The target is the ribonuclease VapC from Actinomycetes: MIALDASVLIAVLRSADPHHDAALGVFERDDEFVAHTLTLAEVLTGAVRTGQDQELVDLFTRLGIQELGRLENEALRLARLRAETPLKLPDCCVLLAAESQLAALATFDARLAATAAGRGVSVIGG

The starting binder is a nanobody: DVQLVESGGGLVHPGGSLRLSCAASGRTLYLFALGWFRQAPGKDREFVAAIWWTSGSTYYADSVQGRFTISRDNDKNSVYLQMNSLKPEDTAVYYCAAIEFGMDLYDPDDYEYWGRGTQVTVSS

In silico complex, binder last:
Amino acid sequence: MIALDASVLIAVLRSADPHHDAALGVFERDDEFVAHTLTLAEVLTGAVRTGQDQELVDLFTRLGIQELGRLENEALRLARLRAETPLKLPDCCVLLAAESQLAALATFDARLAATAAGRGVSVIGG
Amino acid sequence: DVQLVESGGGLVHPGGSLRLSCAASGRTLYLFALGWFRQAPGKDREFVAAIWWTSGSTYYADSVQGRFTISRDNDKNSVYLQMNSLKPEDTAVYYCAAIEFGMDLYDPDDYEYWGRGTQVTVSS
Repeated sequence: MIALDASVLIAVLRSADPHHDAALGVFERDDEFVAHTLTLAEVLTGAVRTGQDQELVDLFTRLGIQELGRLENEALRLARLRAETPLKLPDCCVLLAAESQLAALATFDARLAATAAGRGVSVIGG
Repeated sequence: DVQLVESGGGLVHPGGSLRLSCAASGRTLYLFALGWFRQAPGKDREFVAAIWWTSGSTYYADSVQGRFTISRDNDKNSVYLQMNSLKPEDTAVYYCAAIEFGMDLYDPDDYEYWGRGTQVTVSS
């Protein structure tokens, strides 16, 4: 199982992104994909503004991305991650998704990658 | 990465019909919408219609709504523009083009890949 950061989702959607080929490689793995609700909301915001939101939701389904629903004590668990790491709350949501699902974490954000690795989470990308 | 080849243009009388085809290739087609633009002599390129490859959602310019139908065939990797009730003002070179998510479907400058175009002439 692979928990997805917004940087991976953005990169796969943009052929000009320097990480585009690496992002395609993440989705070519024979694995399951999960993303936190807020991570998906970040990526979907632009599509809503351009009227492409349903098209992007359908693409997420095509890619096999499942939305991670609300977790037990999620507010407290996010607060602990925010307090104990240098991460801002959006990245804490990604890390929580990876830790709660015992998943690898896919990201191109160096700070999130380093923080996740320091907590014993397998990182894809970097 | 995406390659587009148009066909089906020609000369037709007013009130007639034509069907344009766009053969698309590329492993990442599912990431794109395919659209049709047209350019009449002395005018800017204008949006005609678009379809998202994965969702199948369709979009039309007001000037062609109800007369033109865009569709796709996943097995043949092709997009079609059925043009009915053709008028002399529909005379133009028609281009197939591809665009990524988050870009302006109606702006030709946002389309990354283009075909060579096919001439449609509506004349008596």

The site is mostly helical. The target's Leu24, Leu56 and Leu59 offer hydrophobic surface, with polar Gln52, Glu55 and Asp58 alongside and a loop carrying Arg14 and Ser15. The nanobody's CDR1 lies against Leu24 and Leu59, CDR2 gathers around Glu55, and CDR3 reaches from Gln52 to the loop. Numbering is sequential along each chain, not an antibody scheme.

Every structure and outcome here is computed, and nothing has been measured. Each variant is built on, and compared with, the best design so far, called the template. All mutations are in the binder.

With lysine in place of Ser55 in CDR2, predicted binding is much weaker. The serine rests against the target's Glu55 and Asp58, so a positive charge might seem a natural partner. But the variant has no reliable pose, leaving the cause open. Lysine may simply be too long for the spot.

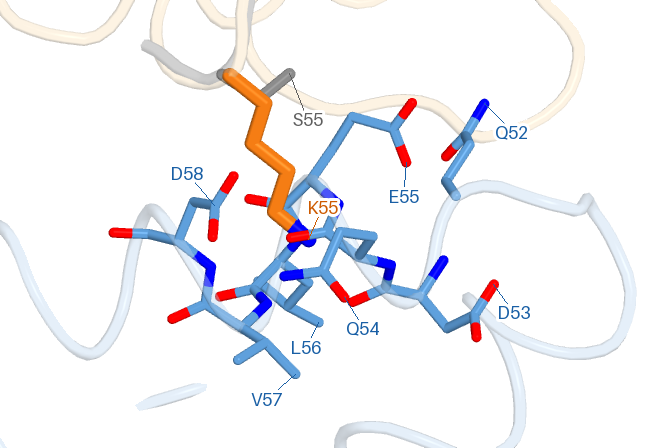
Lysine in place of Ser55, laid onto the template's pose near the target's Glu55 and Asp58, with the old side chain gray, the new one orange and target residues blue. The close-ups each come from a single predicted structure, whose polar contacts are dashed; only those that persist from model to model count as bonds in the text.

Valine in place of Thr28 in CDR1 is predicted to bind far more loosely. The threonine touches the target's Leu24, and valine is similar in shape and more hydrophobic. That contact doesn't explain the result, and the complex is too uncertain to inspect.

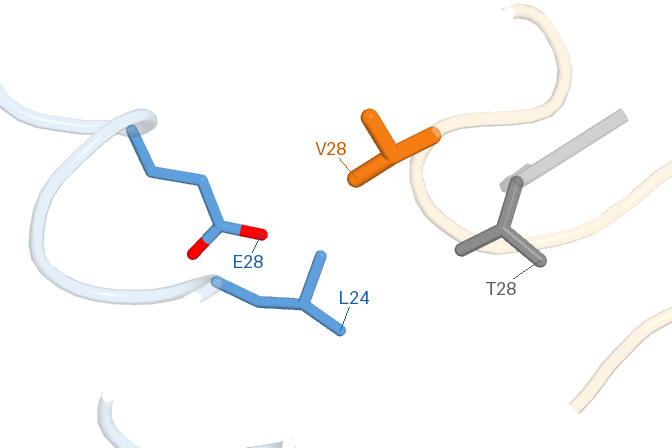
Valine in place of Thr28, near the target's Leu24 and Glu28.

Phenylalanine in place of Tyr30, histidine in place of Thr54 and aspartate in place of Gly102 are together highly unfavorable for predicted binding. In the template, Tyr30 meets the target's Leu59 and Arg62, Thr54 meets Asp58, and the backbone of Gly102 hydrogen-bonds to Gln52. No dependable pose emerges, and the blame can't be divided.

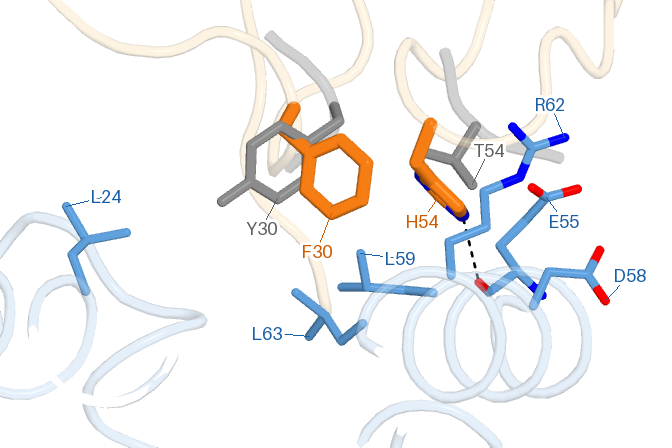
Histidine in place of Thr54 and phenylalanine in place of Tyr30, near the target's Asp58, Leu59 and Arg62.

With phenylalanine in place of Leu31, asparagine in place of Glu100 and glutamine in place of Glu112, modelled binding is much weaker. Leu31 lies on the target's Leu59, both glutamates hydrogen-bond to Ser15, and Glu100 forms a salt bridge with Arg14. Removing those charges may matter, but the variant can't be placed reliably and no mutation is isolated.

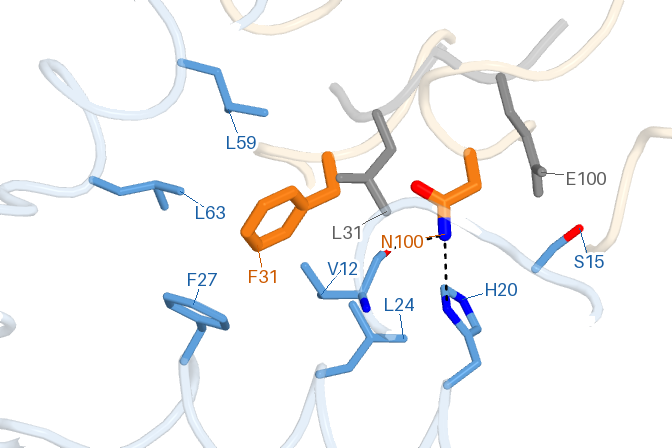
Phenylalanine in place of Leu31 and asparagine in place of Glu100, near the target's Ser15, Leu24 and Leu59.

Arginine in place of Tyr59 in CDR2 is expected to tighten binding. The tyrosine hydrogen-bonds to the target's Glu55. Arginine makes a salt bridge there and also hydrogen-bonds to the backbone of Gly51, which seems to outweigh the binder's Thr54 losing touch with Asp58. This variant becomes the template.

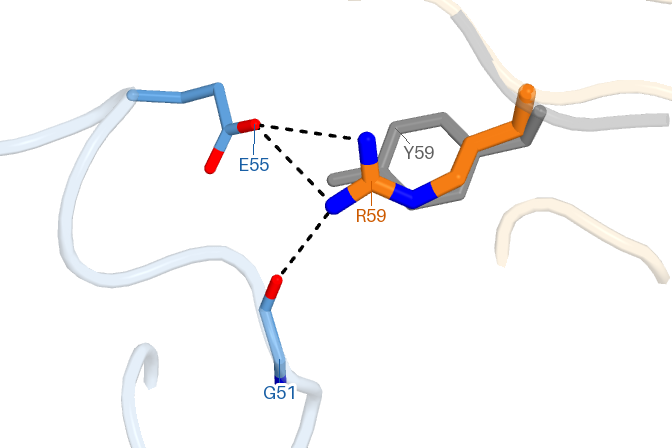
Arginine in place of Tyr59, near the target's Gly51 and Glu55.

Phenylalanine in place of Gly102 in CDR3 is strongly favorable for predicted binding. Glycine offers only a backbone hydrogen bond to the target's Gln52. Phenylalanine keeps it and sets its ring among Ile10, Leu13, Arg14, Gly46, Ala47 and Leu56, apparently filling a largely hydrophobic pocket that glycine leaves empty. The neighboring binder residue, Phe101, trades a backbone hydrogen bond to Arg14 for contact with Gln52. Phe102 joins the template.

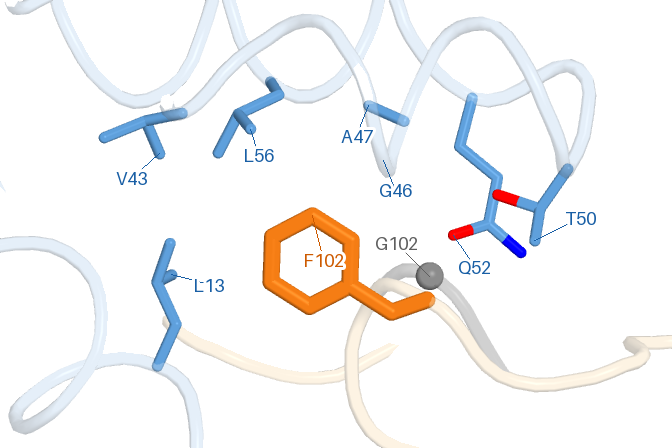
Phenylalanine in place of Gly102, near the target's Leu13, Gly46, Ala47 and Leu56.

With serine in place of Leu31 in CDR1, computed binding is much weaker. Leucine sits against the target's Leu59, whereas serine only grazes Val12, Leu13 and Leu59. A small polar side chain probably covers this greasy patch poorly, even though the binder's Phe101 gains contact with Leu13.

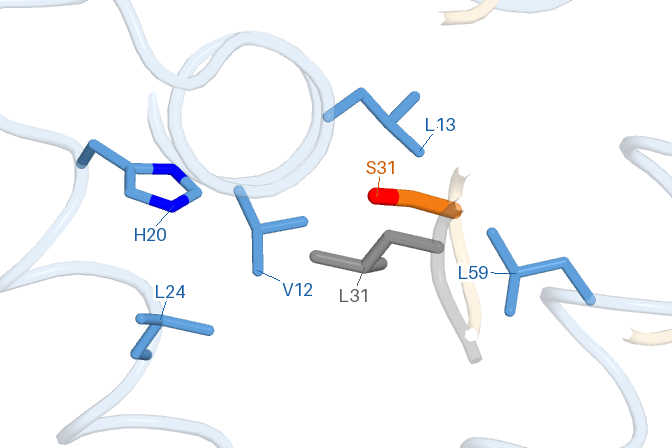
Serine in place of Leu31, near the target's Val12, Leu13 and Leu59.

Glutamine in place of Arg59, aspartate in place of Glu100 and tyrosine in place of Phe101 together give far looser predicted binding. Gln59 makes no lasting contact, giving up the links to the target's Gly51 and Glu55. Asp100 keeps the hydrogen bonds to Ser15 but no longer lies against Arg14 and Ser15. Tyr101 keeps most of the ring's contacts and adds a hydrogen bond to the backbone of Glu55. The lost salt bridge is a plausible culprit, though the mutations can't be separated.

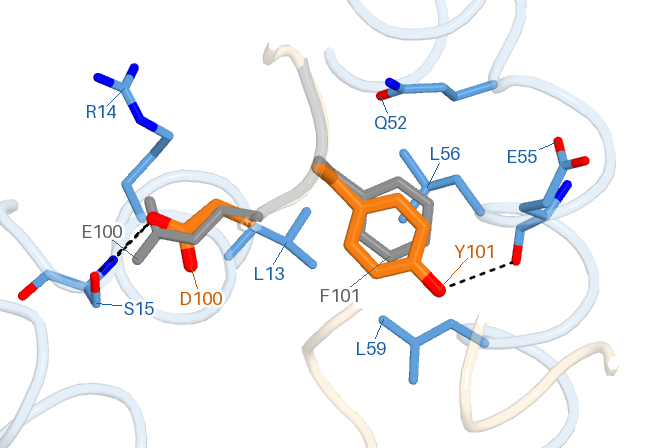
Tyrosine in place of Phe101 and aspartate in place of Glu100, near the target's Arg14, Ser15, Glu55 and Leu56.

Glutamine in place of Trp52 in CDR2 is very unfavorable for modelled binding. Tryptophan lies across the target's Gln52 and Glu55. The new side chain touches and hydrogen-bonds to Glu55 but misses the target's Gln52, and contacts shift elsewhere in CDR1 and CDR2. A hydrogen bond seems a poor substitute for a broad ring here.

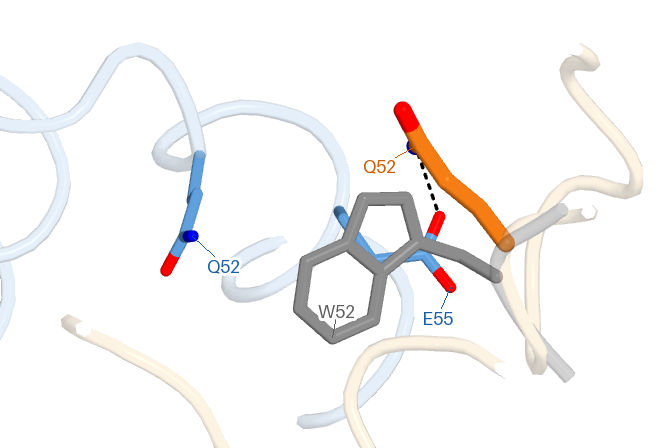
Glutamine in place of the binder's Trp52, near the target's Gln52 and Glu55.

With tyrosine in place of Phe102, predicted binding is about the same. The ring keeps its pocket contacts, and the hydroxyl reaches the backbone of the target's Val43. That hydrogen bond may only repay the cost of taking a polar group out of water. The template keeps phenylalanine.

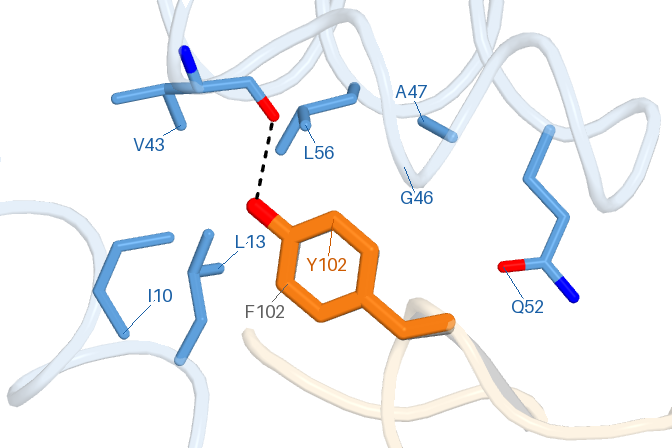
Tyrosine in place of Phe102, near the target's Leu13, Val43 and Leu56.

Phenylalanine in place of Trp52 is probably indistinguishable from the template in predicted binding. The smaller ring still covers the target's Gln52 and Glu55, suggesting that an aromatic face is enough. Tryptophan stays.

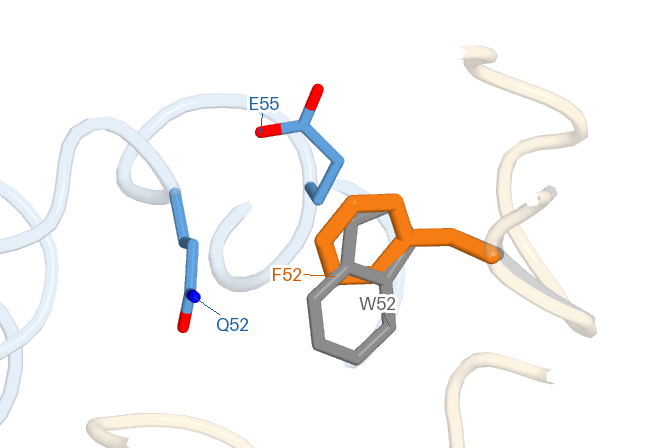
Phenylalanine in place of Trp52, near the target's Gln52 and Glu55.

Isoleucine in place of Tyr30, tyrosine in place of Leu31 and leucine in place of Glu112 are jointly favorable for predicted binding. Ile30 keeps contact with the target's Leu59 but lets go of Leu63. Tyr31 spreads beyond Leu59 to Val12, Leu24 and Leu63, while Leu112 only brushes Ser15, where glutamate makes a hydrogen bond. The binder's Arg27 swaps a salt bridge with Glu28 for a hydrogen bond to His20, and its Thr28 leaves Leu24. Wider hydrophobic coverage by Tyr31 is an appealing explanation, but it isn't tested alone. All three mutations enter the template.

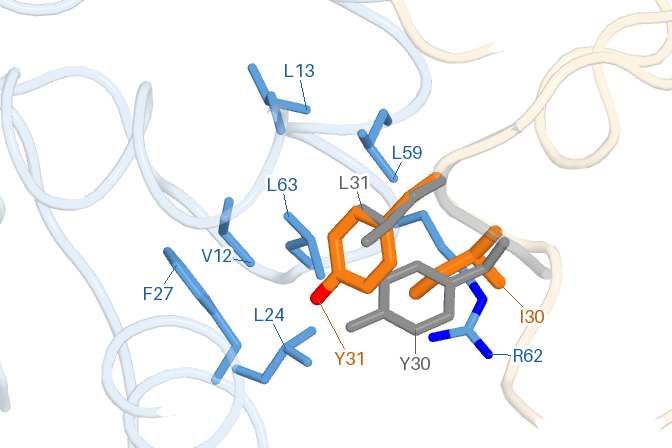
Tyrosine in place of Leu31 and isoleucine in place of Tyr30, near the target's Val12, Leu24, Leu59 and Leu63.

With tyrosine in place of Thr54, lysine in place of Arg59 and isoleucine in place of Glu100, expected binding is much weaker. In the template, Thr54 now touches the target's Arg62, Arg59 holds Gly51 and Glu55, and Glu100 hydrogen-bonds to Ser15. Isoleucine's side chain can't make such bonds, but without a trustworthy pose the cause is unresolved.

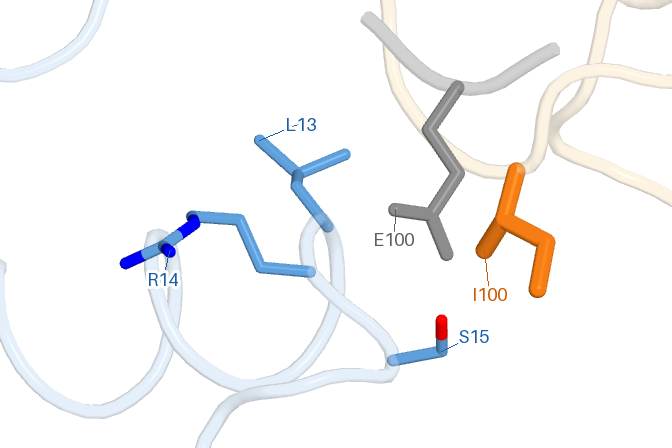
Isoleucine in place of Glu100, laid onto the template's pose near the target's Leu13, Arg14 and Ser15.

Glutamine in place of Arg27 in CDR1 leaves predicted binding roughly unchanged. The hydrogen bond to the target's His20 disappears with nothing steady replacing it, and the binder's Phe102 slips away from Ile10. Neither contact appears essential. The template keeps arginine.

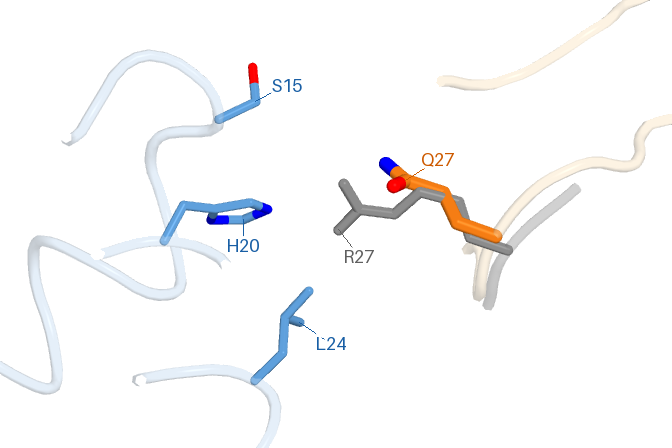
Glutamine in place of Arg27, near the target's Ser15, His20 and Leu24.

Valine in place of Ile30, arginine in place of Tyr31 and histidine in place of Ser57 are together unfavorable for computed binding. Val30 still meets the target's Leu59, and His57 preserves serine's hydrogen bond to Glu55 while also touching Gln54. Arg31 abandons the hydrophobic patch to hydrogen-bond with Ser15 and His20, and the binder's Arg27 loses His20. Uncovering the patch may be the cost, though the other mutations could contribute.

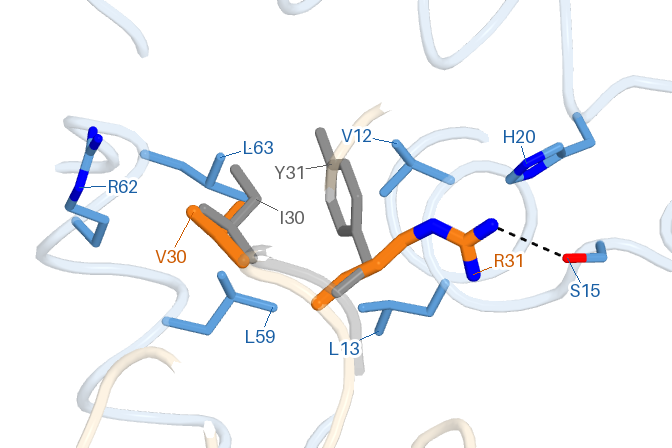
Arginine in place of Tyr31 and valine in place of Ile30, near the target's Ser15, His20, Leu59 and Leu63.

With serine in place of Trp52, predicted binding is much weaker. Serine touches the target's Glu55 but not its Gln52. In the binder's CDR3, Met103 loses its backbone hydrogen bond to Gln52, and Phe102 loses Ile10. Taken with the glutamine and phenylalanine variants, this suggests that the position needs a ring spanning Gln52 and Glu55.

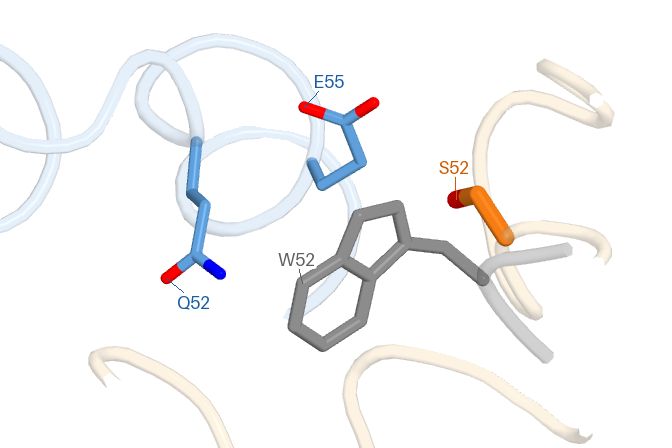
Serine in place of Trp52, near the target's Gln52 and Glu55.

The best design overall carries Ile30, Tyr31, Arg59, Phe102 and Leu112. It has a confidently modelled interface and is predicted to bind far better than the start.

Its sequence is: DVQLVESGGGLVHPGGSLRLSCAASGRTLIYFALGWFRQAPGKDREFVAAIWWTSGSTRYADSVQGRFTISRDNDKNSVYLQMNSLKPEDTAVYYCAAIEFFMDLYDPDDYLYWGRGTQVTVSS

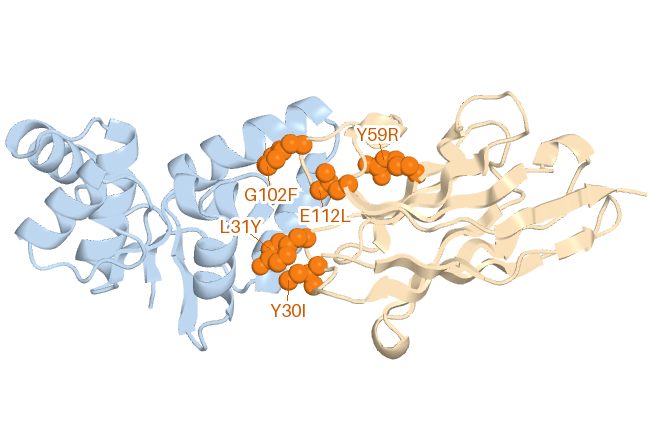
The final complex, with the target pale blue, the binder pale orange and the side chains that differ from the start as orange spheres.

The predictions favor a binder that covers this target's hydrophobic surfaces and pairs a positive charge with its Glu55. Binder position 102 does well with phenylalanine or tyrosine in the pocket by Leu13, Ala47 and Leu56. Position 52 wants tryptophan or phenylalanine across the target's Gln52 and Glu55, and position 59 suits arginine, which reaches both Glu55 and Gly51. Position 31 appears to want a sizeable side chain that can lie on the patch around the target's Leu59, as leucine and tyrosine do.

The predictions also favor keeping the binder's Glu100 by the Arg14–Ser15 loop and its Phe101 against Leu56 and Leu59, although those positions are only ever changed in combination. Arg27 can give way to glutamine at little apparent cost. The mutations they argue against most directly are serine at binder position 31, serine or glutamine at 52, lysine at 55 and valine at 28.